# Reading an Interface One Residue at a Time: An Antibody Fv Against an ArsR Family Regulator

## The target and its site

The target is an ArsR family transcriptional regulator from Methanomicrobiales, and the sequence used here may be only one domain of it. Proteins of this family are typically small DNA-binding regulators with a winged-helix fold.

Target sequence: MRERLRRINLQRQMLTLITSKPGCTLQELFETYSESHRSWEIRYHLQWLVRHGVVALRPGPRAIHCYPTGKRLAC

The binder is an antibody Fv, a heavy-chain variable domain paired with a light-chain variable domain. Residues are numbered sequentially along each chain, not by an antibody numbering scheme.

Starting design, heavy-chain and light-chain: VH: QVQLVQSGAEVKKPGSSVKVSCKASGGTFNNYTVSWVRQAPGQGLEWMGGIDPTLRETNYAQKFQGRVTITADESTSTAYMELSSLRSEDTAVYYCARGTGNPRNYNNFAVWGQGTMVTVSS VL: QSVLTQPPSVSGAPGQRVTISCTGGNSNIGPNNSVHWYQQLPGAAPKLLIYGDDKRPSGVPDRFSGSQSGTSASLAITGLQADDEADYYCQSERGWSNLKFFGGGTQLTVL

A model of the two together, with the target as the first chain:
Amino acid sequence: MRERLRRINLQRQMLTLITSKPGCTLQELFETYSESHRSWEIRYHLQWLVRHGVVALRPGPRAIHCYPTGKRLAC
Amino acid sequence: QVQLVQSGAEVKKPGSSVKVSCKASGGTFNNYTVSWVRQAPGQGLEWMGGIDPTLRETNYAQKFQGRVTITADESTSTAYMELSSLRSEDTAVYYCARGTGNPRNYNNFAVWGQGTMVTVSS
Amino acid sequence: QSVLTQPPSVSGAPGQRVTISCTGGNSNIGPNNSVHWYQQLPGAAPKLLIYGDDKRPSGVPDRFSGSQSGTSASLAITGLQADDEADYYCQSERGWSNLKFFGGGTQLTVL
């Protein structure tokens, strides 16, 4: 229960960040949450958001960039 | 329950290319990475690169950058590794390995293929 | 050579305890990275032995344990058995880049 709520909170926080900063890099995303969460947690939730069509990734010359798609998380 | 089955052994000449396949069965092909790891005779494990099919993210070890191409076909649950400009030093067993759907194991090597021997000789 | 340093070999008698170290810089082993361990029996593909520093997959006996402190990780094997004679590899990953690194491997001999 507590671990599940923490994961849901991280995922929502990540979507909020990406929505407020369209085109933020994977590095920026990971560094924002690295003091509170481990890399596997951040990567897992990013993969979930992409798989469900909530976030889109675009490769750039030096970085991968995150964009919101407009699809919302269900509550 | 996921099993990884790799294509058969190959004998190649220097300068040619090899493409090894890795088919997943008995499980899902989502929410994990697939990596390729090689082992030369008498040597340790060497990560070559990997792919996250969901993120469409491909990463290669610097040593292999420019010679290795890793792809995945989600419709057939098959990953591929192609190594070009082969040399005798590329003689090794090539493994595919992947995670599972468990959040703590999606990005490690929870499941391994049986290995594919590639021999490069003139 | 390897980004992660393991002793090349360790040995122990049946019933004894052995440890295998895995050391790296803070970009490879640290609070944000997980360390995984693999066992490779002679002639076989590697097998996941420990994941997430200290977790055991189903089917791995509890005499295998892992730990991580600072820039080091350790695999401990208690109640050593002849069938434990194998090569052991640690593996880490870098966070956002998702690059992966194996240690050089440790050959365990049971005497």
């Amino acid at each position: 229960m507590r671990e599940r709520l923490r994961r849901i909170n991280l995922q929502r926080q990540m979507l909020t960040l990406i929505t407020s900063k369209p085109g933020c890099t994977l590095q920026e995303l990971f560094e924002t949450y690295s003091e509170s969460h481990r890399s596997w947690e951040i990567r897992y939730h990013l993969q979930w958001l992409v798989r469900h069509g909530v976030v889109a990734l675009r490769p750039g010359p030096r970085a991968i960039h995150c964009y919101p798609t407009g699809k919302r998380l269900a509550c | 329950q996921v099993q990884l089955v790799q294509s058969g052994a190959e004998v190649k000449k220097p300068g040619s290319s090899v493409k090894v396949s890795c088919k997943a069965s008995g499980g899902t092909f989502n929410n994990y990475t697939v990596s390729w790891v090689r082992q030369a005779p008498g040597q340790g494990l060497e990560w070559m690169g990997g792919i996250d099919p969901t993120l469409r993210e491909t990463n290669y070890a610097q040593k292999f950058q420019g010679r290795v191409t890793i792809t995945a076909d989600e419709s057939t649950s098959t990953a591929y590794m192609e190594l070009s400009s082969l040399r005798s030093e590329d003689t090794a067993v090539y493994y595919c390995a992947r995670g599972t759907g468990n959040p703590r194991n999606y990005n490690n090597f929870a499941v391994w293929g049986q290995g594919t021997m590639v021999t490069v000789s003139s | 050579q390897s980004v992660l340093t393991q002793p090349p070999s360790v040995s122990g008698a049946p019933g004894q305890r052995v440890t295998i170290s895995c050391t790296g810089g803070n970009s490879n082993i640290g609070p944000n990275n997980s360390v995984h361990w693999y066992q490779q029996l002679p002639g076989a593909a590697p097998k996941l032995l420990i994941y997430g520093d200290d977790k055991r997959p189903s089917g791995v006996p509890d005499r295998f344990s892992g730990s991580q402190s600072g820039t080091s990780a350790s695999l401990a094997i208690t109640g050593l058995q002849a069938d434990d004679e194998a090569d052991y590899y640690c593996q880490s990953e870098r966070g956002w880049s998702n690059l992966k690194f194996f240690g050089g491997g440790t050959q365990l001999t049971v005497l």

The site lies mostly on helices of the target, which contribute L26, Q27, F30, S39, W40, R43, Y44, L46, Q47, V50 and R51. Strand residues L57 and I64 and loop residue R38 complete it. The surface is therefore mixed: greasy patches sit beside the positive charges of R38, R43 and R51.

In the starting design, the heavy-chain meets this surface through CDR-H2 (D52, T54, L55, E57) and CDR-H3 (P103, R104, Y106). The light-chain adds contacts from all three of its loops, including W96 and N98 in CDR-L3.

Structures and outcomes alike are computed here, so every statement about binding rests on prediction and not on measurement. Each design carries one replacement and is compared with the parent, the best design so far. A replacement that scores above the parent is kept; otherwise the parent stands.

## 1. Heavy-chain D52F

The first replacement exchanges the aspartate at heavy-chain position 52, in CDR-H2, for phenylalanine. The design scores far below the parent. In the parent, D52 hydrogen-bonds to the target's Q47; with F52, the model finds no dependable placement of the binder on the target. A likely reason is polarity, since phenylalanine's side chain cannot replace that hydrogen bond.

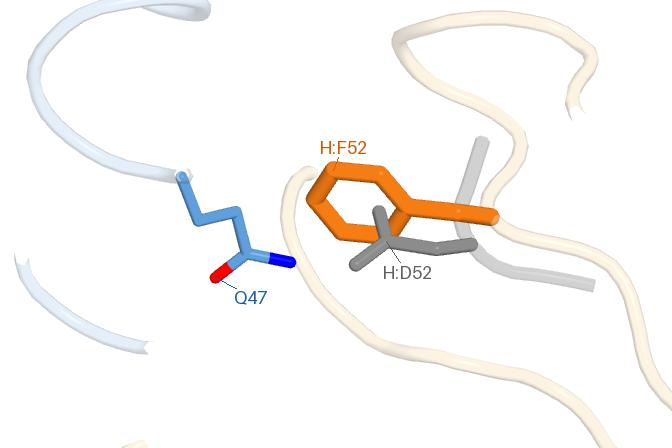
Heavy-chain D52F laid onto the earlier design's pose, with the old side chain in gray, the new one in orange and the target's Q47 in blue. In every panel, a dashed line is a polar contact in that particular model; the text goes by what most predictions agree on, which may be fewer bonds.

## 2. Heavy-chain D52G

The same CDR-H2 position now receives glycine, again in the starting design. Predicted affinity decreases, though less drastically than with phenylalanine. The D52 hydrogen bond to the target's Q47 is again at stake, and the pose is again uncertain. Glycine has no side chain with which to make that bond, which probably contributes to the loss.

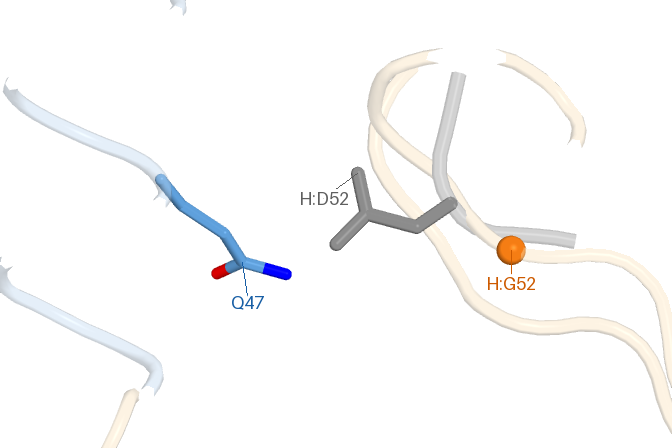
Heavy-chain D52G, shown with the target's Q47.

## 3. Light-chain N98Q

Here the asparagine at light-chain position 98, in CDR-L3, becomes glutamine, a residue with the same amide group on a longer side chain. The design scores above the parent and replaces it, so Q98 is carried forward.

N98 only packs against the target's R43, whereas Q98 packs there and also hydrogen-bonds to it. The extra length probably helps the amide reach this partner. Other contacts shift too: light-chain W96 now also packs on the target's L26, while light-chain S34 and D53 lose their polar contacts with the target's R38. Heavy-chain R104 no longer sits close to the like-charged R7 of the target. The gain thus comes despite two lost contacts at R38.

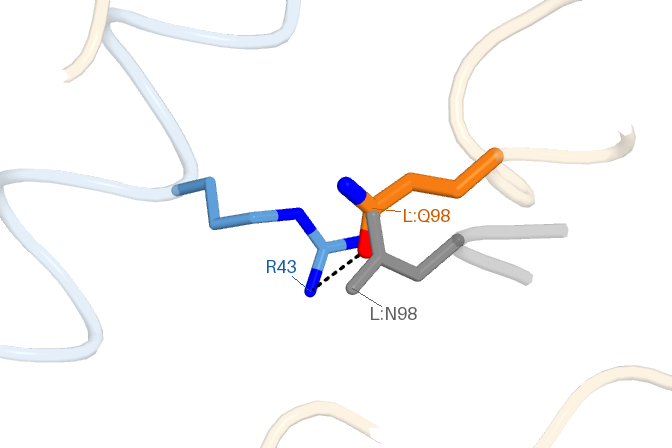
Light-chain N98Q, shown with the target's R43.

## 4. Heavy-chain L55V

Leucine 55 of the heavy-chain, in CDR-H2, is shortened to valine. Predicted affinity decreases sharply. L55 packs against the target's R43, L46, Q47 and L57, a largely greasy setting, and the variant yields no trustworthy pose in which to see what V55 does instead. Valine is also nonpolar, so the problem is more plausibly its smaller size than its polarity.

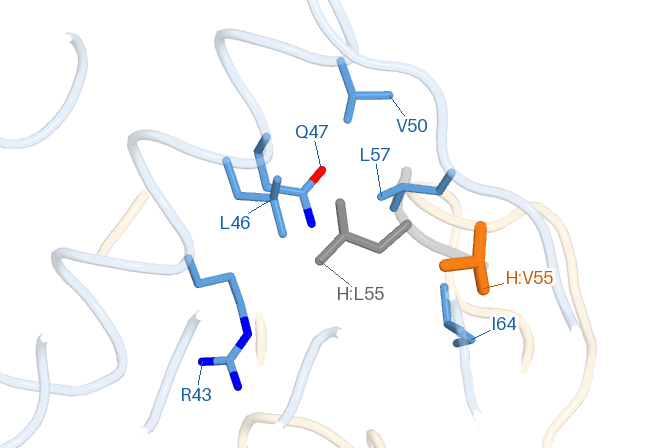
Heavy-chain L55V, shown with the target's R43, L46, Q47, V50, L57 and I64.

## 5. Light-chain G95D

At light-chain position 95, in CDR-L3, glycine gives way to aspartate. The design falls far below the parent. G95 makes only a marginal contact with the target's S39, so there is little direct interaction to lose, yet the predicted complex loses its definition. The contacts do not settle why; one possibility is that this spot has no room for a side chain.

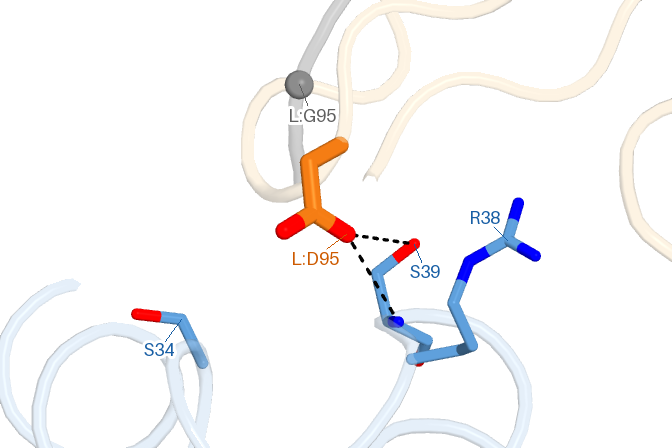
Light-chain G95D, shown with the target's S34, R38 and S39.

## 6. Heavy-chain L55R

Position 55 of the heavy-chain is revisited, this time with arginine in place of leucine. This design, too, scores far below the parent. The leucine's packing on the target's R43, L46, Q47 and L57 has no visible successor, because the model does not settle on a binding pose. Arginine brings a positive charge to a place beside R43 and two leucines, and both like charge and poor match to a greasy surface probably count against it.

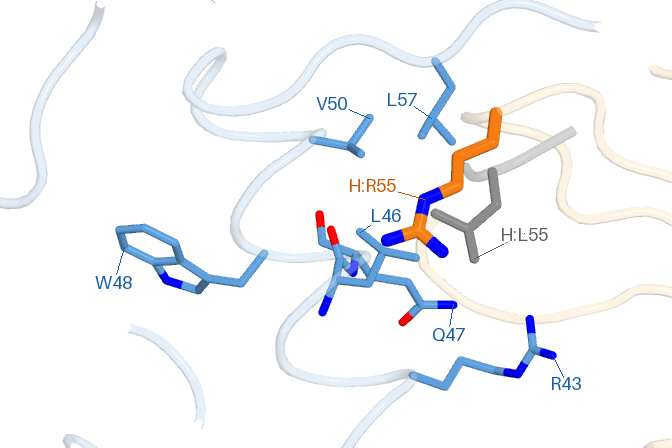
Heavy-chain L55R laid onto the earlier design's pose, with the target's R43, L46, Q47, W48, V50 and L57.

## 7. Heavy-chain R56F

The neighboring CDR-H2 residue, heavy-chain R56, is exchanged for phenylalanine. Predicted affinity decreases. Position 56 itself changes little at the interface: both R56 and F56 just graze the target's I64. Elsewhere, heavy-chain N30 begins to pack on the target's R51, while light-chain W96 gives up its packing on L26. The lost W96 contact may contribute, but these small shifts do not fully explain the result.

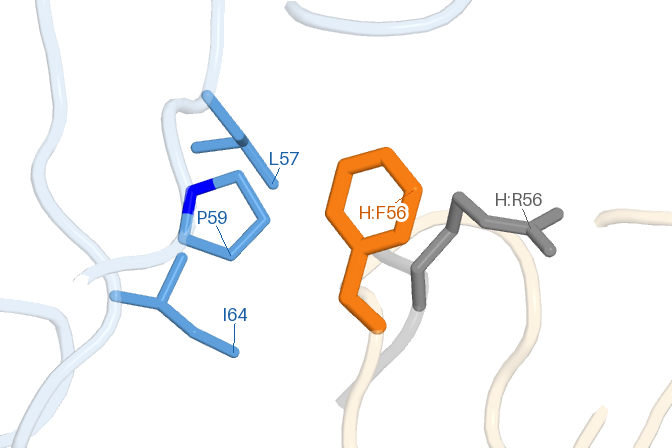
Heavy-chain R56F, shown with the target's L57, P59 and I64.

## 8. Heavy-chain L55A

Alanine, smaller still than valine, now takes the place of heavy-chain L55. The design scores far below the parent. The leucine's contacts with the target's R43, L46, Q47 and L57 are the ones at risk, and once more no firm pose emerges. Alanine keeps the nonpolar character but offers much less surface, which probably leaves the greasy patch poorly covered.

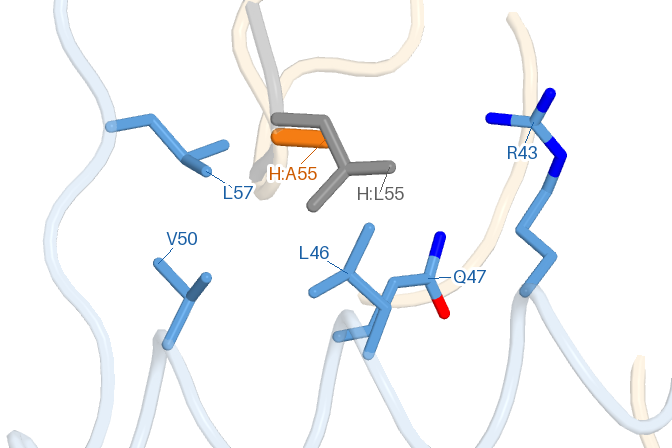
Heavy-chain L55A laid onto the earlier design's pose, with the target's R43, L46, Q47, V50 and L57.

## 9. Light-chain Q98Y

Light-chain position 98, now glutamine in the parent, is changed to tyrosine. A large drop in predicted affinity follows. Q98 both hydrogen-bonds to and packs on the target's R43; Y98 leaves the model without a reliable placement. Tyrosine can form hydrogen bonds as well, so its bulky aromatic ring is the likelier difficulty at this position.

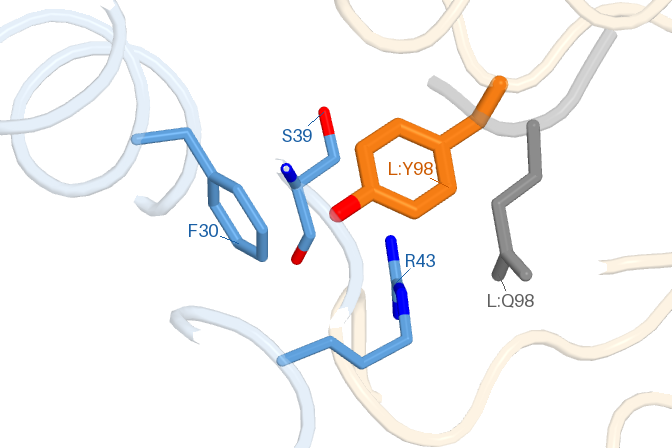
Light-chain Q98Y laid onto the earlier design's pose, with the target's F30, S39 and R43.

## 10. Heavy-chain T54A

In CDR-H2, heavy-chain T54 is trimmed to alanine. The result lies far below the parent. T54 packs on the target's Q47 and V50 and hydrogen-bonds to R51, whereas the alanine design has no clearly defined pose. Alanine is smaller and lacks threonine's hydroxyl group, so it cannot supply a side-chain hydrogen bond, a plausible source of the loss.

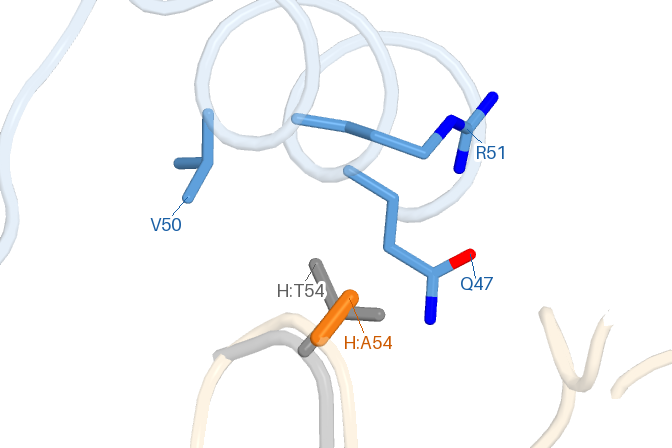
Heavy-chain T54A, shown with the target's Q47, V50 and R51.

## 11. Heavy-chain D52G

Glycine returns to heavy-chain position 52, now in a parent that carries light-chain Q98. This time the design scores far below its parent, a larger fall than the same replacement shows in the starting design. In the present parent, D52 makes a salt bridge with the target's R43 as well as its hydrogen bond to Q47. Glycine can provide neither through a side chain, and the pose again becomes uncertain. With more contacts resting on D52, there is probably more to lose.

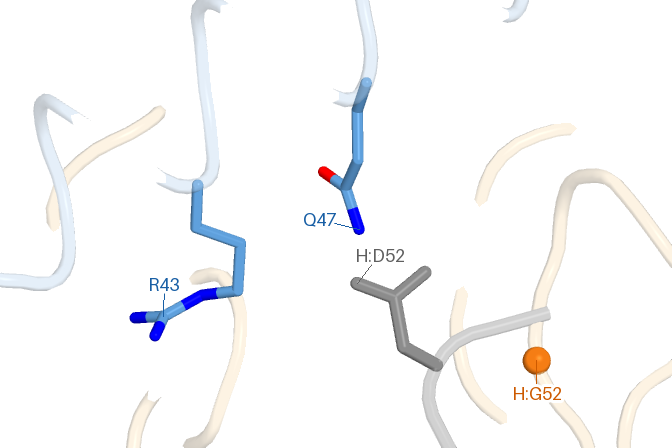
Heavy-chain D52G in the parent carrying light-chain Q98, shown with the target's R43 and Q47.

## 12. Heavy-chain E57I

Near the end of CDR-H2, heavy-chain E57 is replaced by isoleucine. Predicted affinity decreases, by a plain rather than a large margin. E57 forms a salt bridge with the target's R43 and packs on I64; I57 keeps the packing but not the salt bridge.

There are compensations, as light-chain S34 and D53 regain polar contacts with the target's R38, and heavy-chain T54 exchanges packing on V50 for packing on R51. They evidently do not offset the change, and the missing negative charge beside R43 is a reasonable explanation.

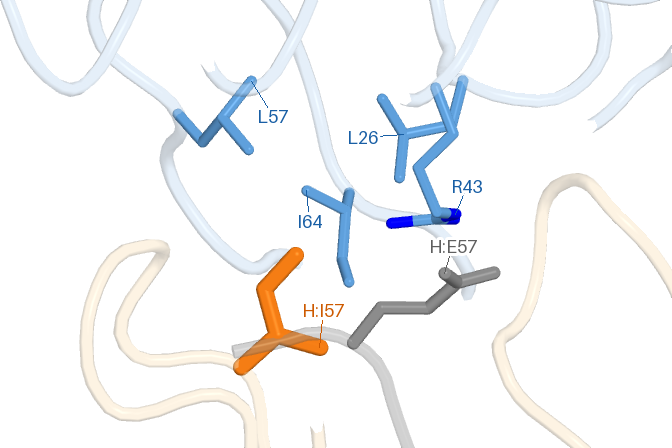
Heavy-chain E57I, shown with the target's L26, R43, L57 and I64.

## 13. Heavy-chain R104K

In CDR-H3, heavy-chain R104 becomes lysine, which exchanges one positively charged side chain for another. The design scores far above the parent and takes its place, so K104 joins light-chain Q98 in the new parent. Yet the listed contact is the same before and after: both residues pack on the target's W40. The contacts therefore do not explain the size of the gain.

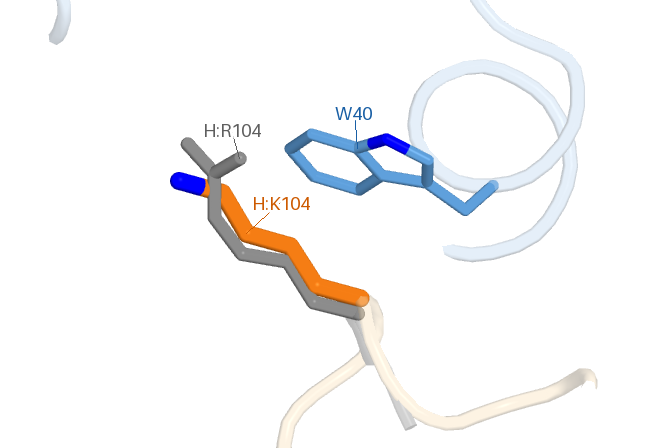
Heavy-chain R104K, shown with the target's W40.

## 14. Heavy-chain L55F

Phenylalanine is placed at heavy-chain position 55, a nonpolar residue larger than the leucine it replaces. Predicted affinity decreases by a large margin. L55 packs on the target's R43, L46, Q47 and L57, and with F55 the model loses its confident view of the complex. Since the greasy character is retained, the bulk of the aromatic ring is the probable obstacle.

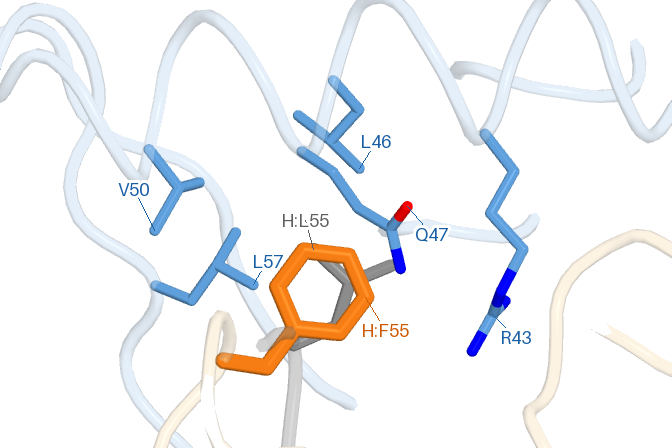
Heavy-chain L55F, shown with the target's R43, L46, Q47, V50 and L57.

## 15. Heavy-chain P103L

The next replacement turns heavy-chain P103, in CDR-H3, into leucine. The design scores far below the parent. P103 packs on two aromatic residues of the target, W40 and Y44, while L103 holds no lasting contact with the target at all. Both side chains are nonpolar, so greasiness alone does not secure this contact; proline's more rigid shape may matter.

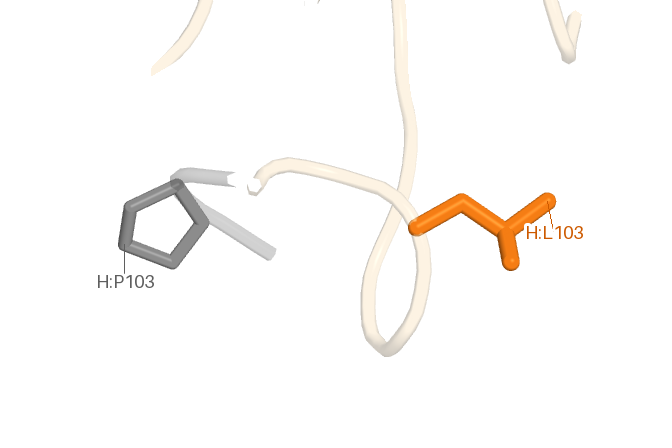
Heavy-chain P103L, with the old binder laid onto the new pose and no target residue close enough to be drawn.

## 16. Heavy-chain T33I

Attention moves to CDR-H1, where heavy-chain T33 is changed to isoleucine. The design scores above the parent and becomes the new one, carrying I33 together with heavy-chain K104 and light-chain Q98. T33 has no stable contact with the target, but I33 packs on R43. Heavy-chain L55 gives up its own packing on R43 at the same time. Isoleucine's larger nonpolar side chain probably offers more surface for packing than threonine's.

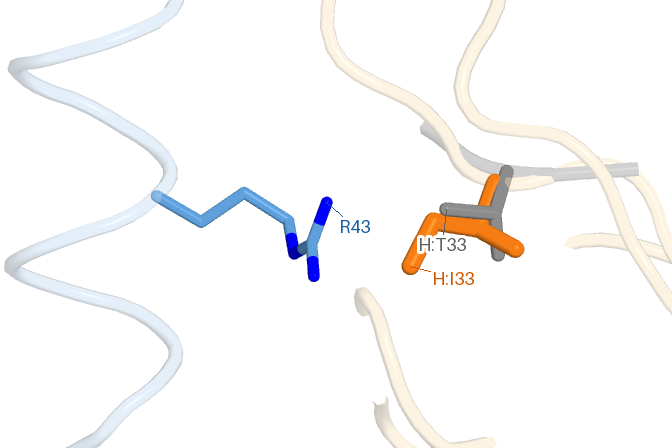
Heavy-chain T33I, shown with the target's R43.

## 17. Heavy-chain D52H

Histidine is tried at heavy-chain position 52. Predicted affinity decreases greatly. D52 holds its salt bridge with the target's R43 and its hydrogen bond to Q47, and with H52 the pose is no longer well determined. Histidine is polar but carries no negative charge, so it cannot reproduce the attraction to R43.

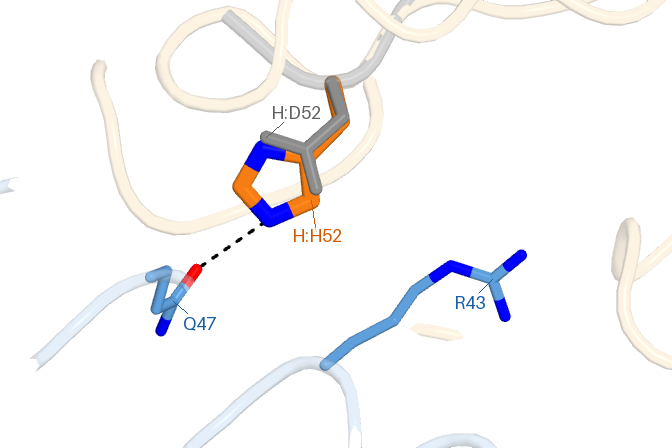
Heavy-chain D52H, shown with the target's R43 and Q47.

## 18. Heavy-chain T54L

Finally, heavy-chain T54 is replaced by leucine. The design scores far below the parent. T54 packs on the target's Q47 and V50, and the leucine variant gives no settled picture of the interface. Leucine is larger and wholly nonpolar, and either property could make it a poor substitute here.

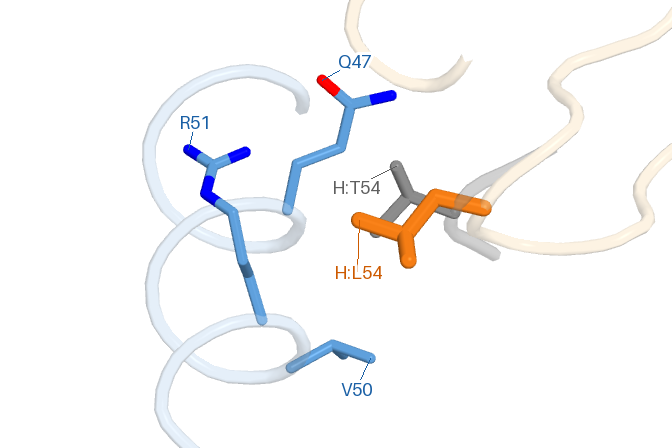
Heavy-chain T54L, shown with the target's Q47, V50 and R51.

## The best design

The best design is the one from section 16: the starting antibody with heavy-chain T33I and R104K and light-chain N98Q. It scores far above the starting design, and its predicted interface is confident.

Final design, heavy-chain and light-chain: VH: QVQLVQSGAEVKKPGSSVKVSCKASGGTFNNYIVSWVRQAPGQGLEWMGGIDPTLRETNYAQKFQGRVTITADESTSTAYMELSSLRSEDTAVYYCARGTGNPKNYNNFAVWGQGTMVTVSS VL: QSVLTQPPSVSGAPGQRVTISCTGGNSNIGPNNSVHWYQQLPGAAPKLLIYGDDKRPSGVPDRFSGSQSGTSASLAITGLQADDEADYYCQSERGWSQLKFFGGGTQLTVL

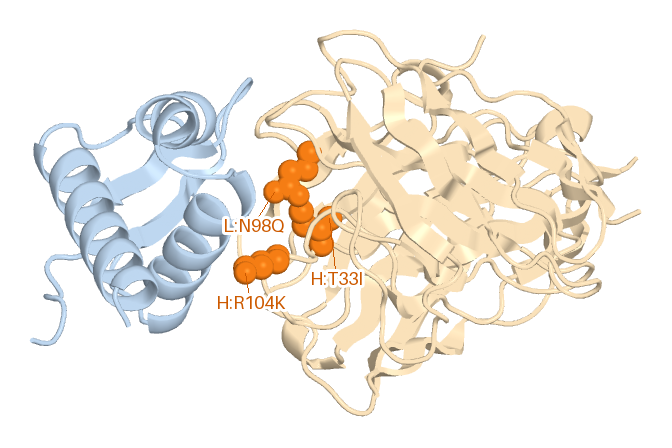
The whole final complex, with the target in pale blue, the binder in pale orange and the side chains that differ from the start as orange spheres.

## What this target wants from a binder

The predictions favor a binder that surrounds the target's R43 with suitable partners. Heavy-chain position 52 should keep its aspartate, which pairs with R43 and Q47; phenylalanine, glycine and histidine all score lower. An acid is also favored at heavy-chain position 57, although only isoleucine was tried against it. Light-chain position 98 favors glutamine over both the shorter asparagine and the bulky tyrosine, and heavy-chain position 33 favors isoleucine over threonine.

Beside this charged center, heavy-chain position 55 calls for a nonpolar side chain of leucine's size, set against L46, Q47, V50 and L57. Smaller, larger and charged replacements all fare much worse. Next to it, position 54 favors threonine over alanine or leucine, which suggests a modest side chain with some polarity.

At the aromatic pair W40 and Y44, the predictions favor proline at heavy-chain position 103, and lysine over arginine at position 104, for reasons the contacts leave open. Heavy-chain Y106 and light-chain W96 also make broad contacts in the final model, but neither was varied, so their importance is untested.

What to avoid follows from the same comparisons: removing the negative charges that face R43, placing a positive charge at heavy-chain position 55, resizing that leucine, and adding an aspartate at light-chain position 95. Phenylalanine at heavy-chain position 56 is also disfavored, though less strongly and without a clear cause.